Side-chain recognition between a minibinder and a winged helix-turn-helix transcriptional regulator

The target, a winged helix-turn-helix transcriptional regulator: MTHSLDGIDFYQMGQTCLGHTVRRTANLLTRHFNRYLAPYGLEITQAQLLAVIASGDSLSSSDIARYIGIDRSTLARNLKPLEAAGLIARRKSGGRKVVPVLTEKGEQLTAELHATWEKAQQDLANELGEETAEAIRGHLSALRRTVKHLEQTDPDKNAPPKNTAHRSTSS

The starting design, an 80-residue minibinder: GVDEFQAELEALLPEVLEDGNFQDILLNLSAGVYIKRNRGKTARQIAQEFLAKVEAAGIDKNPTPVRKKIIAVLTKFANQ

The predicted pose of the binder on its target:
């Protein structure tokens, strides 16, 4: 019987594809953390931004984007709701530079978010076990290093441009 | 000194961004800010005070490899 053999090839690729697996897992984890943040009207990316702004000292938008791992346009879009909610403000720092800083309301909320974030993480760790959680972190770190290594040695980066402008921007 | 302490934490930043989790990034940032705000103290005093905060918060428990390196820098200067 030879029906669905093409479907079997895609099924096997779906089961072994780390990109699909990681993306699905990340979506589930995002929903997990957002469930704990919902009473504050926040999502995990916004909580992360508040934490970085709180932990730094007059960080530029470029630095914040680098620490979070997002591009500057994505950062700008995520900062607007926080500013509208009165959690951050813009402040001049060192002459002409304008940087985001926490307001008093933002400082109070960020302090409360620490305990909420801790609870969300602890519930995961309790269900996984500490050893499993550590192993997952280690394997994800190895995956990140491998992907970055492959990008640095990517033959397409050293080849003539292809008709996929999206891929020709890797540095 | 304090300048060397700050420089060693800053030297870890590329590895922290590459291999650290978000908490490791926040720890490195927080340590740097603490040094900057307390430059009137010795590096030993600064490191001892910050390491006490790390221990009180349980941040030193089950550390990642990157976090171990950050804590090692703190411990180095705390023992000067």
């Amino acid at each position: 019987m030879t029906h669905s053999l093409d479907g079997i090839d895609f099924y096997q690729m779906g089961q072994t594809c780390l990109g699909h697996t990681v993306r699905r897992t990340a979506n589930l984890l995002t929903r997990h953390f957002n469930r704990y943040l919902a009473p504050y009207g926040l999502e995990i990316t916004q909580a992360q931004l508040l934490a970085v702004i709180a932990s730094g000292d007059s960080l530029s938008s470029s630095d914040i984007a680098r620490y979070i791992g997002i591009d500057r346009s994505t950062l700008a879009r995520n900062l607007k709701p926080l500013e509208a909610a009165g959690l951050i403000a813009r402040r001049k720092s060192g002459g002409r530079k304008v940087v985001p800083v926490l307001t008093e309301k933002g400082e109070q909320l960020t302090a409360e978010l620490h305990a909420t974030w801790e609870k969300a993480q602890q519930d995961l760790a309790n269900e996984l076990g500490e050893e499993t959680a550590e192993a997952i972190r280690g394997h994800l770190s190895a995956l990140r290093r491998t992907v970055k290594h492959l990008e640095q040695t990517d033959p397409d980066k050293n080849a003539p441009p292809k008709n996929t402008a999206h891929r020709s921007t890797s540095s | 000194g304090v300048d060397e302490f700050q420089a060693e934490l800053e030297a870890l930043l590329p590895e922290v961004l590459e291999d650290g989790n978000f908490q490791d990034i926040l720890l490195n940032l927080s340590a740097g800010v603490y040094i900057k705000r307390n430059r009137g103290k010795t590096a030993r005093q600064i490191a001892q005070e910050f390491l006490a905060k790390v221990e009180a918060a349980g941040i030193d428990k089950n550390p990642t490899p990157v976090r171990k390196k950050i804590i090692a820098v703190l411990t180095k200067f705390a023992n000067q």

The site on the target combined a largely nonpolar patch (Q48, A51, V52, Y67, I68 and W117) with charged surroundings. R66 lay next to Y67, a helix ending at A54 and S55 led into a loop bearing G56, D57 and L59, and another helical stretch presented the basic R144, R145 and K148. The binder met this surface with its first two helices. All structures and effects on binding described here were computed, and none was measured. Each trial was made from the best design so far, called the reference, and compared with it.

1. The substitutions V33K/R37K were made in helix 2 of the starting design, where V33 rested against the target's G56 and D57 and R37 only grazed D57. The pair was predicted to boost binding greatly, and the variant became the reference. K33 kept the loop contacts and added a hydrogen bond to the backbone of the target's A54, while K37 had no lasting partner. The binder's S30 also formed a main-chain hydrogen bond with the target's S55, and its K36 met D57. Lysine's long reach and terminal amine probably suited the end of the target helix, although neither substitution was tested alone.

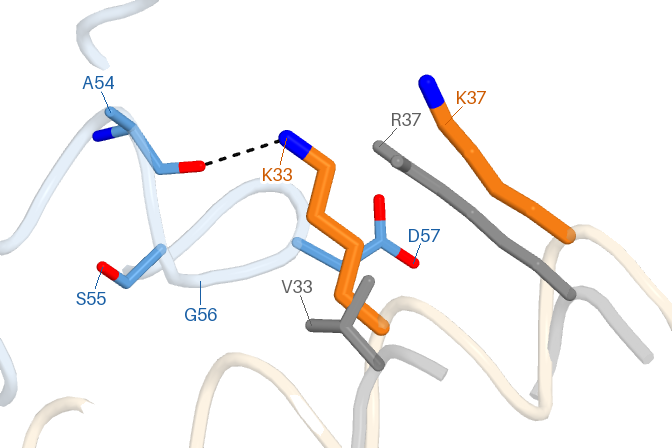
V33K/R37K near the target's A54, S55, G56 and D57, with old side chains in gray, new ones in orange and target residues in blue. The close-ups each come from a single predicted structure, whose polar contacts are dashed; the description keeps to bonds found in a majority of the models.

2. L13D/L17V changed helix 1, where both leucines lay against the target's Y67 and L17 also touched R66. The variant ranked better and was carried forward. D13 formed a salt bridge with R66 and a hydrogen bond to Y67, and both new residues packed against that tyrosine. A carboxylate can engage the charge of arginine and the hydroxyl of tyrosine as leucine cannot, which may explain the gain, but the share due to V17 was not separated.

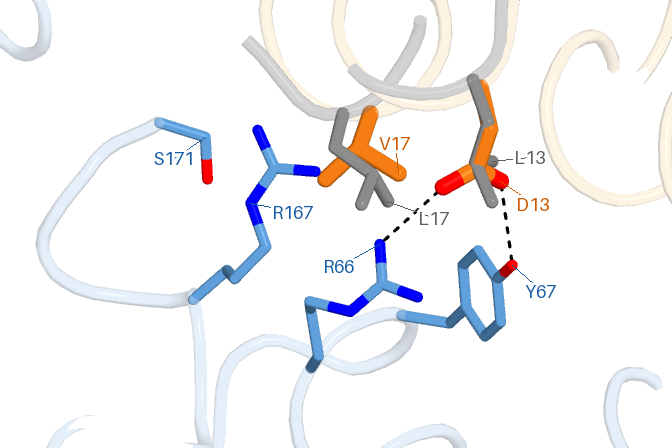
L13D/L17V beside the target's R66 and Y67.

3. E18P/K33I altered both helices. In helix 1, E18 had touched the target's R145 and formed a salt bridge with K148, while K33 had engaged A54, G56 and D57. The variant ranked far worse and was set aside. It could not be placed reliably on the target, so its contacts were unknown. Proline may have disturbed the helix as well as removing a charge, and isoleucine lacks the side-chain donor of lysine.

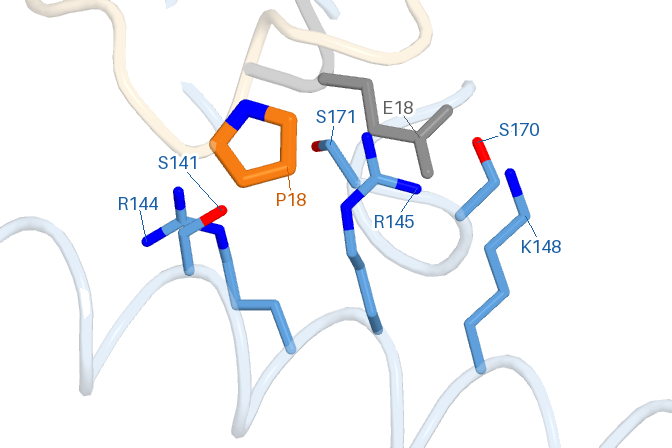
E18P, with the variant laid onto the earlier design's pose, near the target's R144, R145 and K148.

4. In D19E/L29V, the helix 1 aspartate had formed a salt bridge with the target's R145, and the helix 2 leucine had nestled among the target's S55, G56, L59 and Y67. These substitutions were predicted to diminish binding sharply, and the reference stood. No trustworthy arrangement of the complex emerged. Both changes preserved chemical class, so side-chain length or shape probably mattered at one position or both.

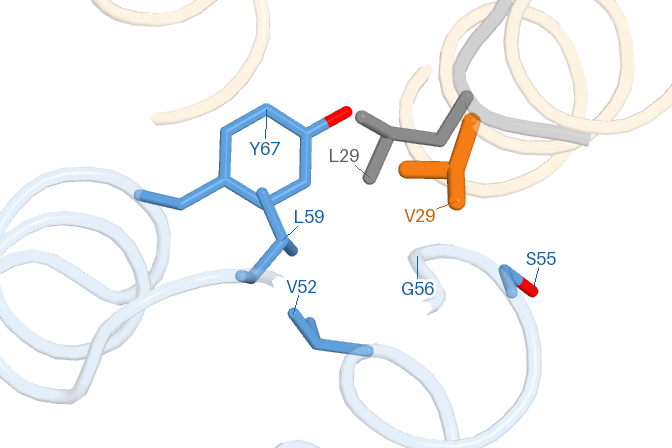
L29V among the target's V52, S55, G56, L59 and Y67.

5. F22L replaced a helix 2 ring that had contacted the target's Q48, A51, V52, I68 and W117. The variant ranked worse and was not kept. L22 reached only Q48 and W117, and the main-chain bond between the binder's S30 and the target's S55 disappeared. Leucine was apparently too small to span the patch that phenylalanine had covered, despite being similarly hydrophobic.

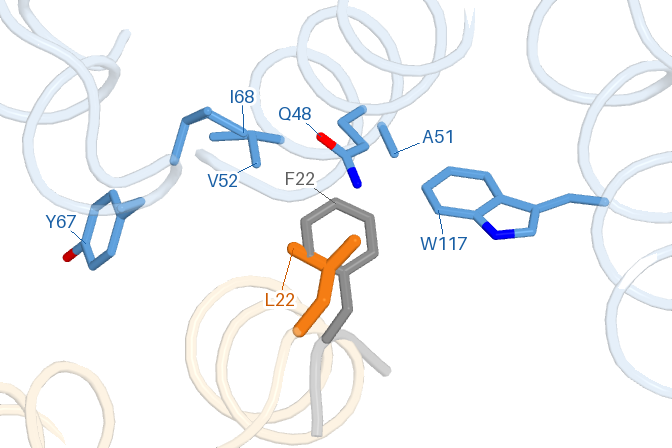
F22L with the target's Q48, A51, V52, I68 and W117.

6. L29M changed only the leucine seated against the target's S55, G56, L59 and Y67. Predicted binding was greatly diminished, and leucine stayed. M29 touched V52, S55, G56 and Y67 but not L59. Elsewhere, the binder's E18 lost contact with R145, and its K37 lost a salt bridge to D57 that was present in the reference. The flexible, unbranched methionine may have fitted this recess less exactly and so loosened other parts of the interface.

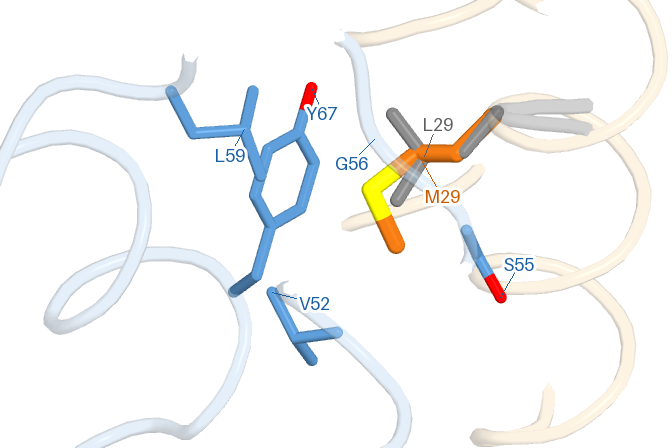
L29M surrounded by the target's V52, S55, G56, L59 and Y67.

7. V17S/E18Q replaced neighbors in helix 1, of which V17 had leaned on the target's Y67 and E18 had engaged R145 and K148. The variant ranked worse, leaving the reference unchanged. S17 made a hydrogen bond to the target's R66, and Q18 made one through its backbone to R144 while still touching R145. The new bonds seemingly did not repay the loss of nonpolar packing and a salt bridge, though either loss could have dominated.

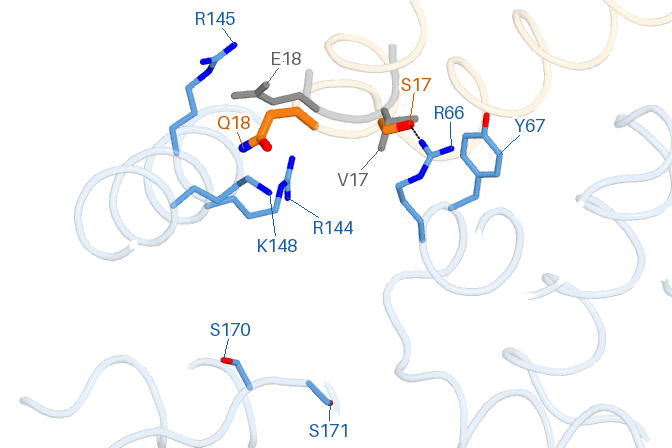
V17S/E18Q with the target's R66, Y67, R144, R145 and K148.

8. L29A/K33N shortened two helix 2 side chains. L29 had lain between the target's Y67 and its loop, and K33 had reached the A54 backbone alongside G56 and D57. The combination ranked far worse and was dropped. The binder shifted on the target, with A29 touching only Y67, and N33 meeting G56 and L59 and bonding to the backbone of D57 and S58. Helix 1 lost the hydrogen bond from D13 to Y67 and the contacts of E18 and D19 with R145. Shorter side chains at the loop probably reseated the binder at the expense of these distant interactions.

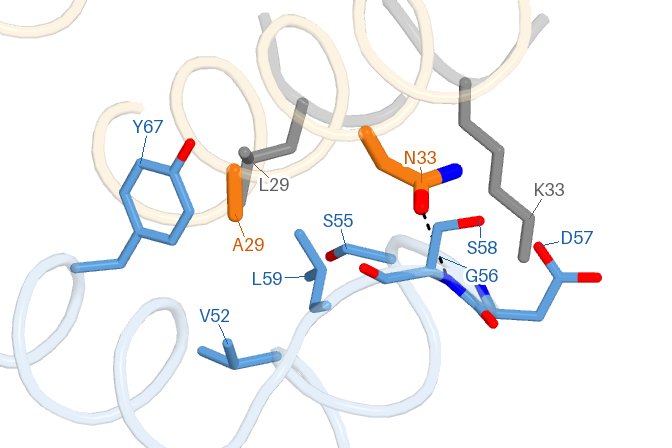
L29A/K33N beside the target's S55, G56, D57, S58, L59 and Y67.

9. D13I/K37R involved two salt-bridging residues. D13 had paired with the target's R66 and hydrogen-bonded to Y67, and K37 had paired with D57. The change was predicted to diminish binding and was not adopted. R37 preserved the bridge to D57, whereas I13 merely rested on Y67, and the binder's F22 lost contact with I68. The missing polar interactions at position 13 were the likelier cause, consistent with trial 2.

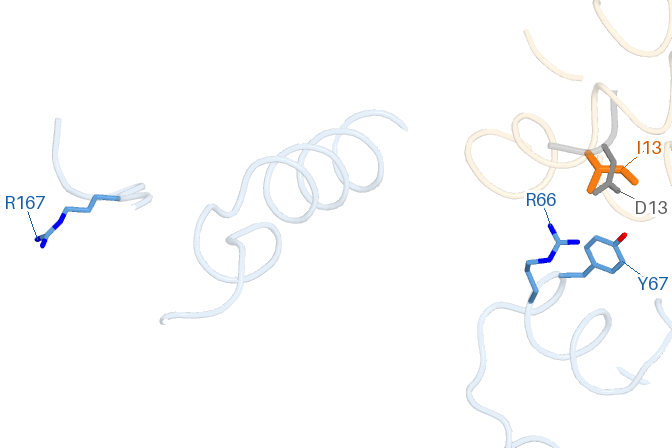
D13I next to the target's R66 and Y67.

10. P14E/L29T replaced a helix 1 proline that had no persistent target contact, together with the leucine lying against S55, G56, L59 and Y67. The variant ranked far worse, and the reference was retained. Its position on the target was too uncertain for contacts to be assigned. Threonine is short, polar and less favorable in helices, so it was plausibly a poor stand-in for leucine, but this trial alone could not apportion the loss.

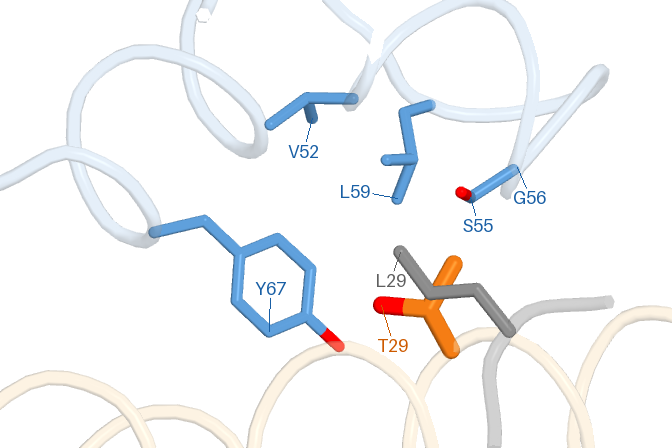
L29T with the target's V52, S55, G56, L59 and Y67.

11. P14E was then made alone, at the same proline without a regular partner on the target. It ranked about the same and was not carried forward. E14 likewise made no sustained contact, and the binder's E18 lost its packing against R145 at no evident cost. This neutral result pointed to L29T as the main source of the loss in trial 10.

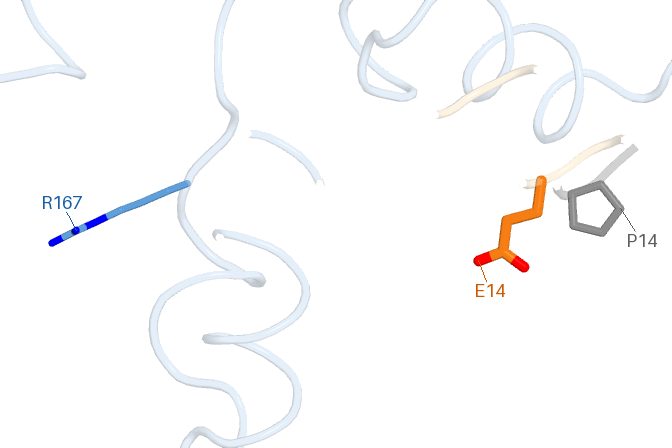
P14E with the target's R167.

12. N28Y placed an aromatic ring in helix 2, where asparagine had not consistently touched the target. It was predicted to boost binding, and the variant became the reference. Y28 packed against the target's Y67, and the binder's V17 gained contact with R66, although F22 and L26 lost contact with I68 and S55, respectively. The larger side chain probably helped by covering more of Y67 from a previously unused position.

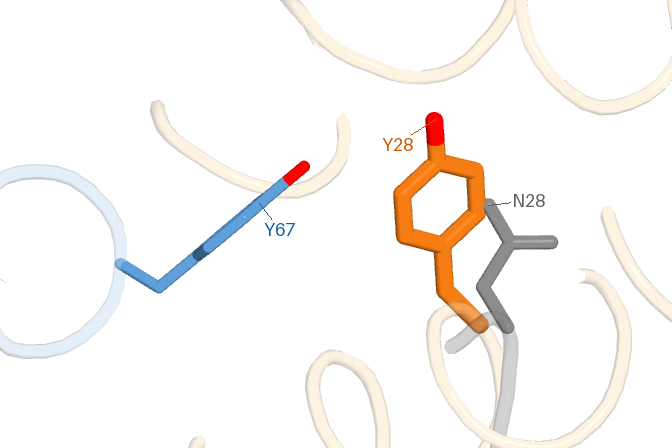
N28Y beside the target's Y67.

13. A7E/V17I changed two helix 1 residues. A7 had no stable contact with the target, and V17 lay against R66 and Y67. The variant ranked worse and was discarded. E7 found no partner, I17 touched the same residues as valine had, and the binder's D19 gained a hydrogen bond to the target's S141. These contacts did not explain the decline.

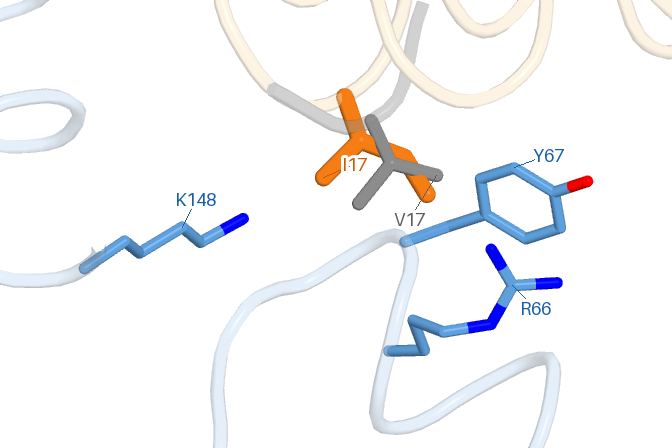
V17I near the target's R66, Y67 and K148.

14. In E18F/I25M, the glutamate had packed against the target's R145 and K148, with hydrogen bonds from its own backbone to R144 and to the backbone of R145. I25, in helix 2, had touched Y67. The substitutions were predicted to diminish binding greatly, and neither was kept. M25 retained Y67 and added V52, but F18 had no steady hold on the target. Loss of the acidic residue facing the basic helix seemed the likelier cause, although I25M may have contributed.

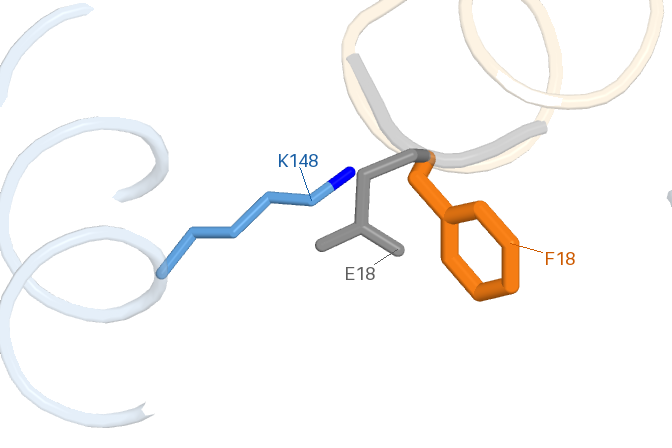
E18F, with the old binder laid onto the new pose, near the target's K148.

15. L26F/P65E replaced a helix 2 leucine seated on the target's A51 and V52 and a helix 4 proline with no regular target contact. The variant ranked far worse and did not displace the reference. F26 only brushed S55, and E65 remained unengaged. The binder also lost the bonds from E18 to R144, D19 to R145 and S30 to S55. The ring was probably too bulky for the space leucine had filled, though an effect of P65E on the fold could not be excluded.

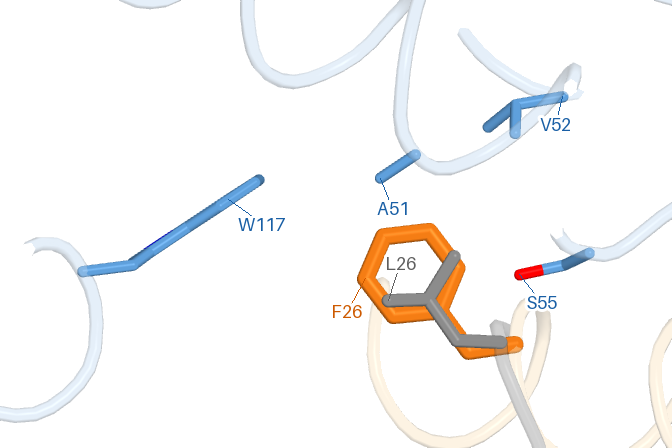
L26F with the target's A51, V52, S55 and W117.

16. D13Y/K36G replaced the aspartate bonded to the target's R66 and Y67 and the helix 2 lysine resting on D57. Predicted binding was sharply diminished, so the reference remained. Y13 packed against R66 and Y67 and hydrogen-bonded to R66, but could not form a salt bridge. G36 made no lasting contact, and the binder's S30 and K33 lost their links to S55 and G56, respectively. Both the missing charge and a helix made more flexible by glycine were plausible causes.

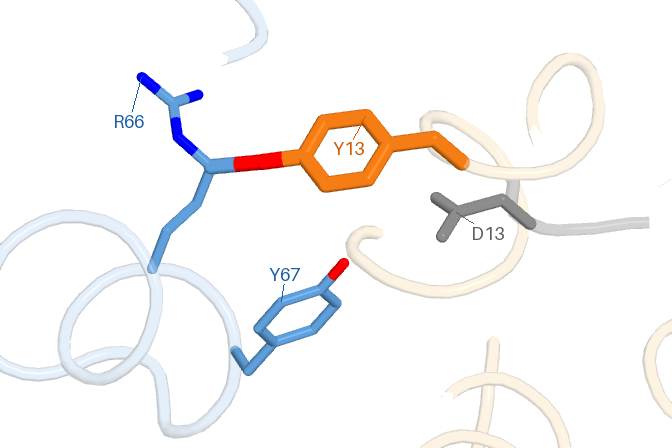
D13Y beside the target's R66 and Y67.

The best design overall was that of trial 12, which carried L13D/L17V/N28Y/V33K/R37K. It ranked far better than the starting design, and its interface was predicted with confidence.

Its sequence: GVDEFQAELEALDPEVVEDGNFQDILLYLSAGKYIKKNRGKTARQIAQEFLAKVEAAGIDKNPTPVRKKIIAVLTKFANQ

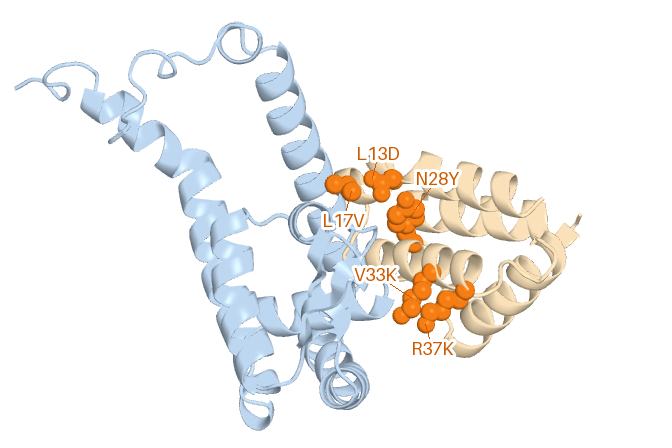
The whole final complex, with the target in pale blue, the binder in pale orange and side chains that differ from the start as orange spheres.

For this target, the predictions favored a closely fitted nonpolar core on binder helix 2. Single substitutions gave the clearest support, for phenylalanine at 22 across the target's Q48, A51, V52 and W117, leucine at 29 between Y67 and the loop, and tyrosine at 28 against Y67. Paired substitutions suggested keeping leucine at 26 and valine at 17. Around this core, the better-ranked designs matched the target's polar groups, with aspartate at 13 for R66 and Y67, the acidic E18 and D19 for the basic helix, and lysines at 33 and 36 near D57.

The predictions disfavored a smaller side chain at 22 and every variant that replaced L29, even conservatively. With less certainty, they also disfavored extra bulk at 26, glycine at 36 and loss of negative charge at 13 or 18. New hydrogen bonds did not appear to compensate for giving up close packing and complementary charge.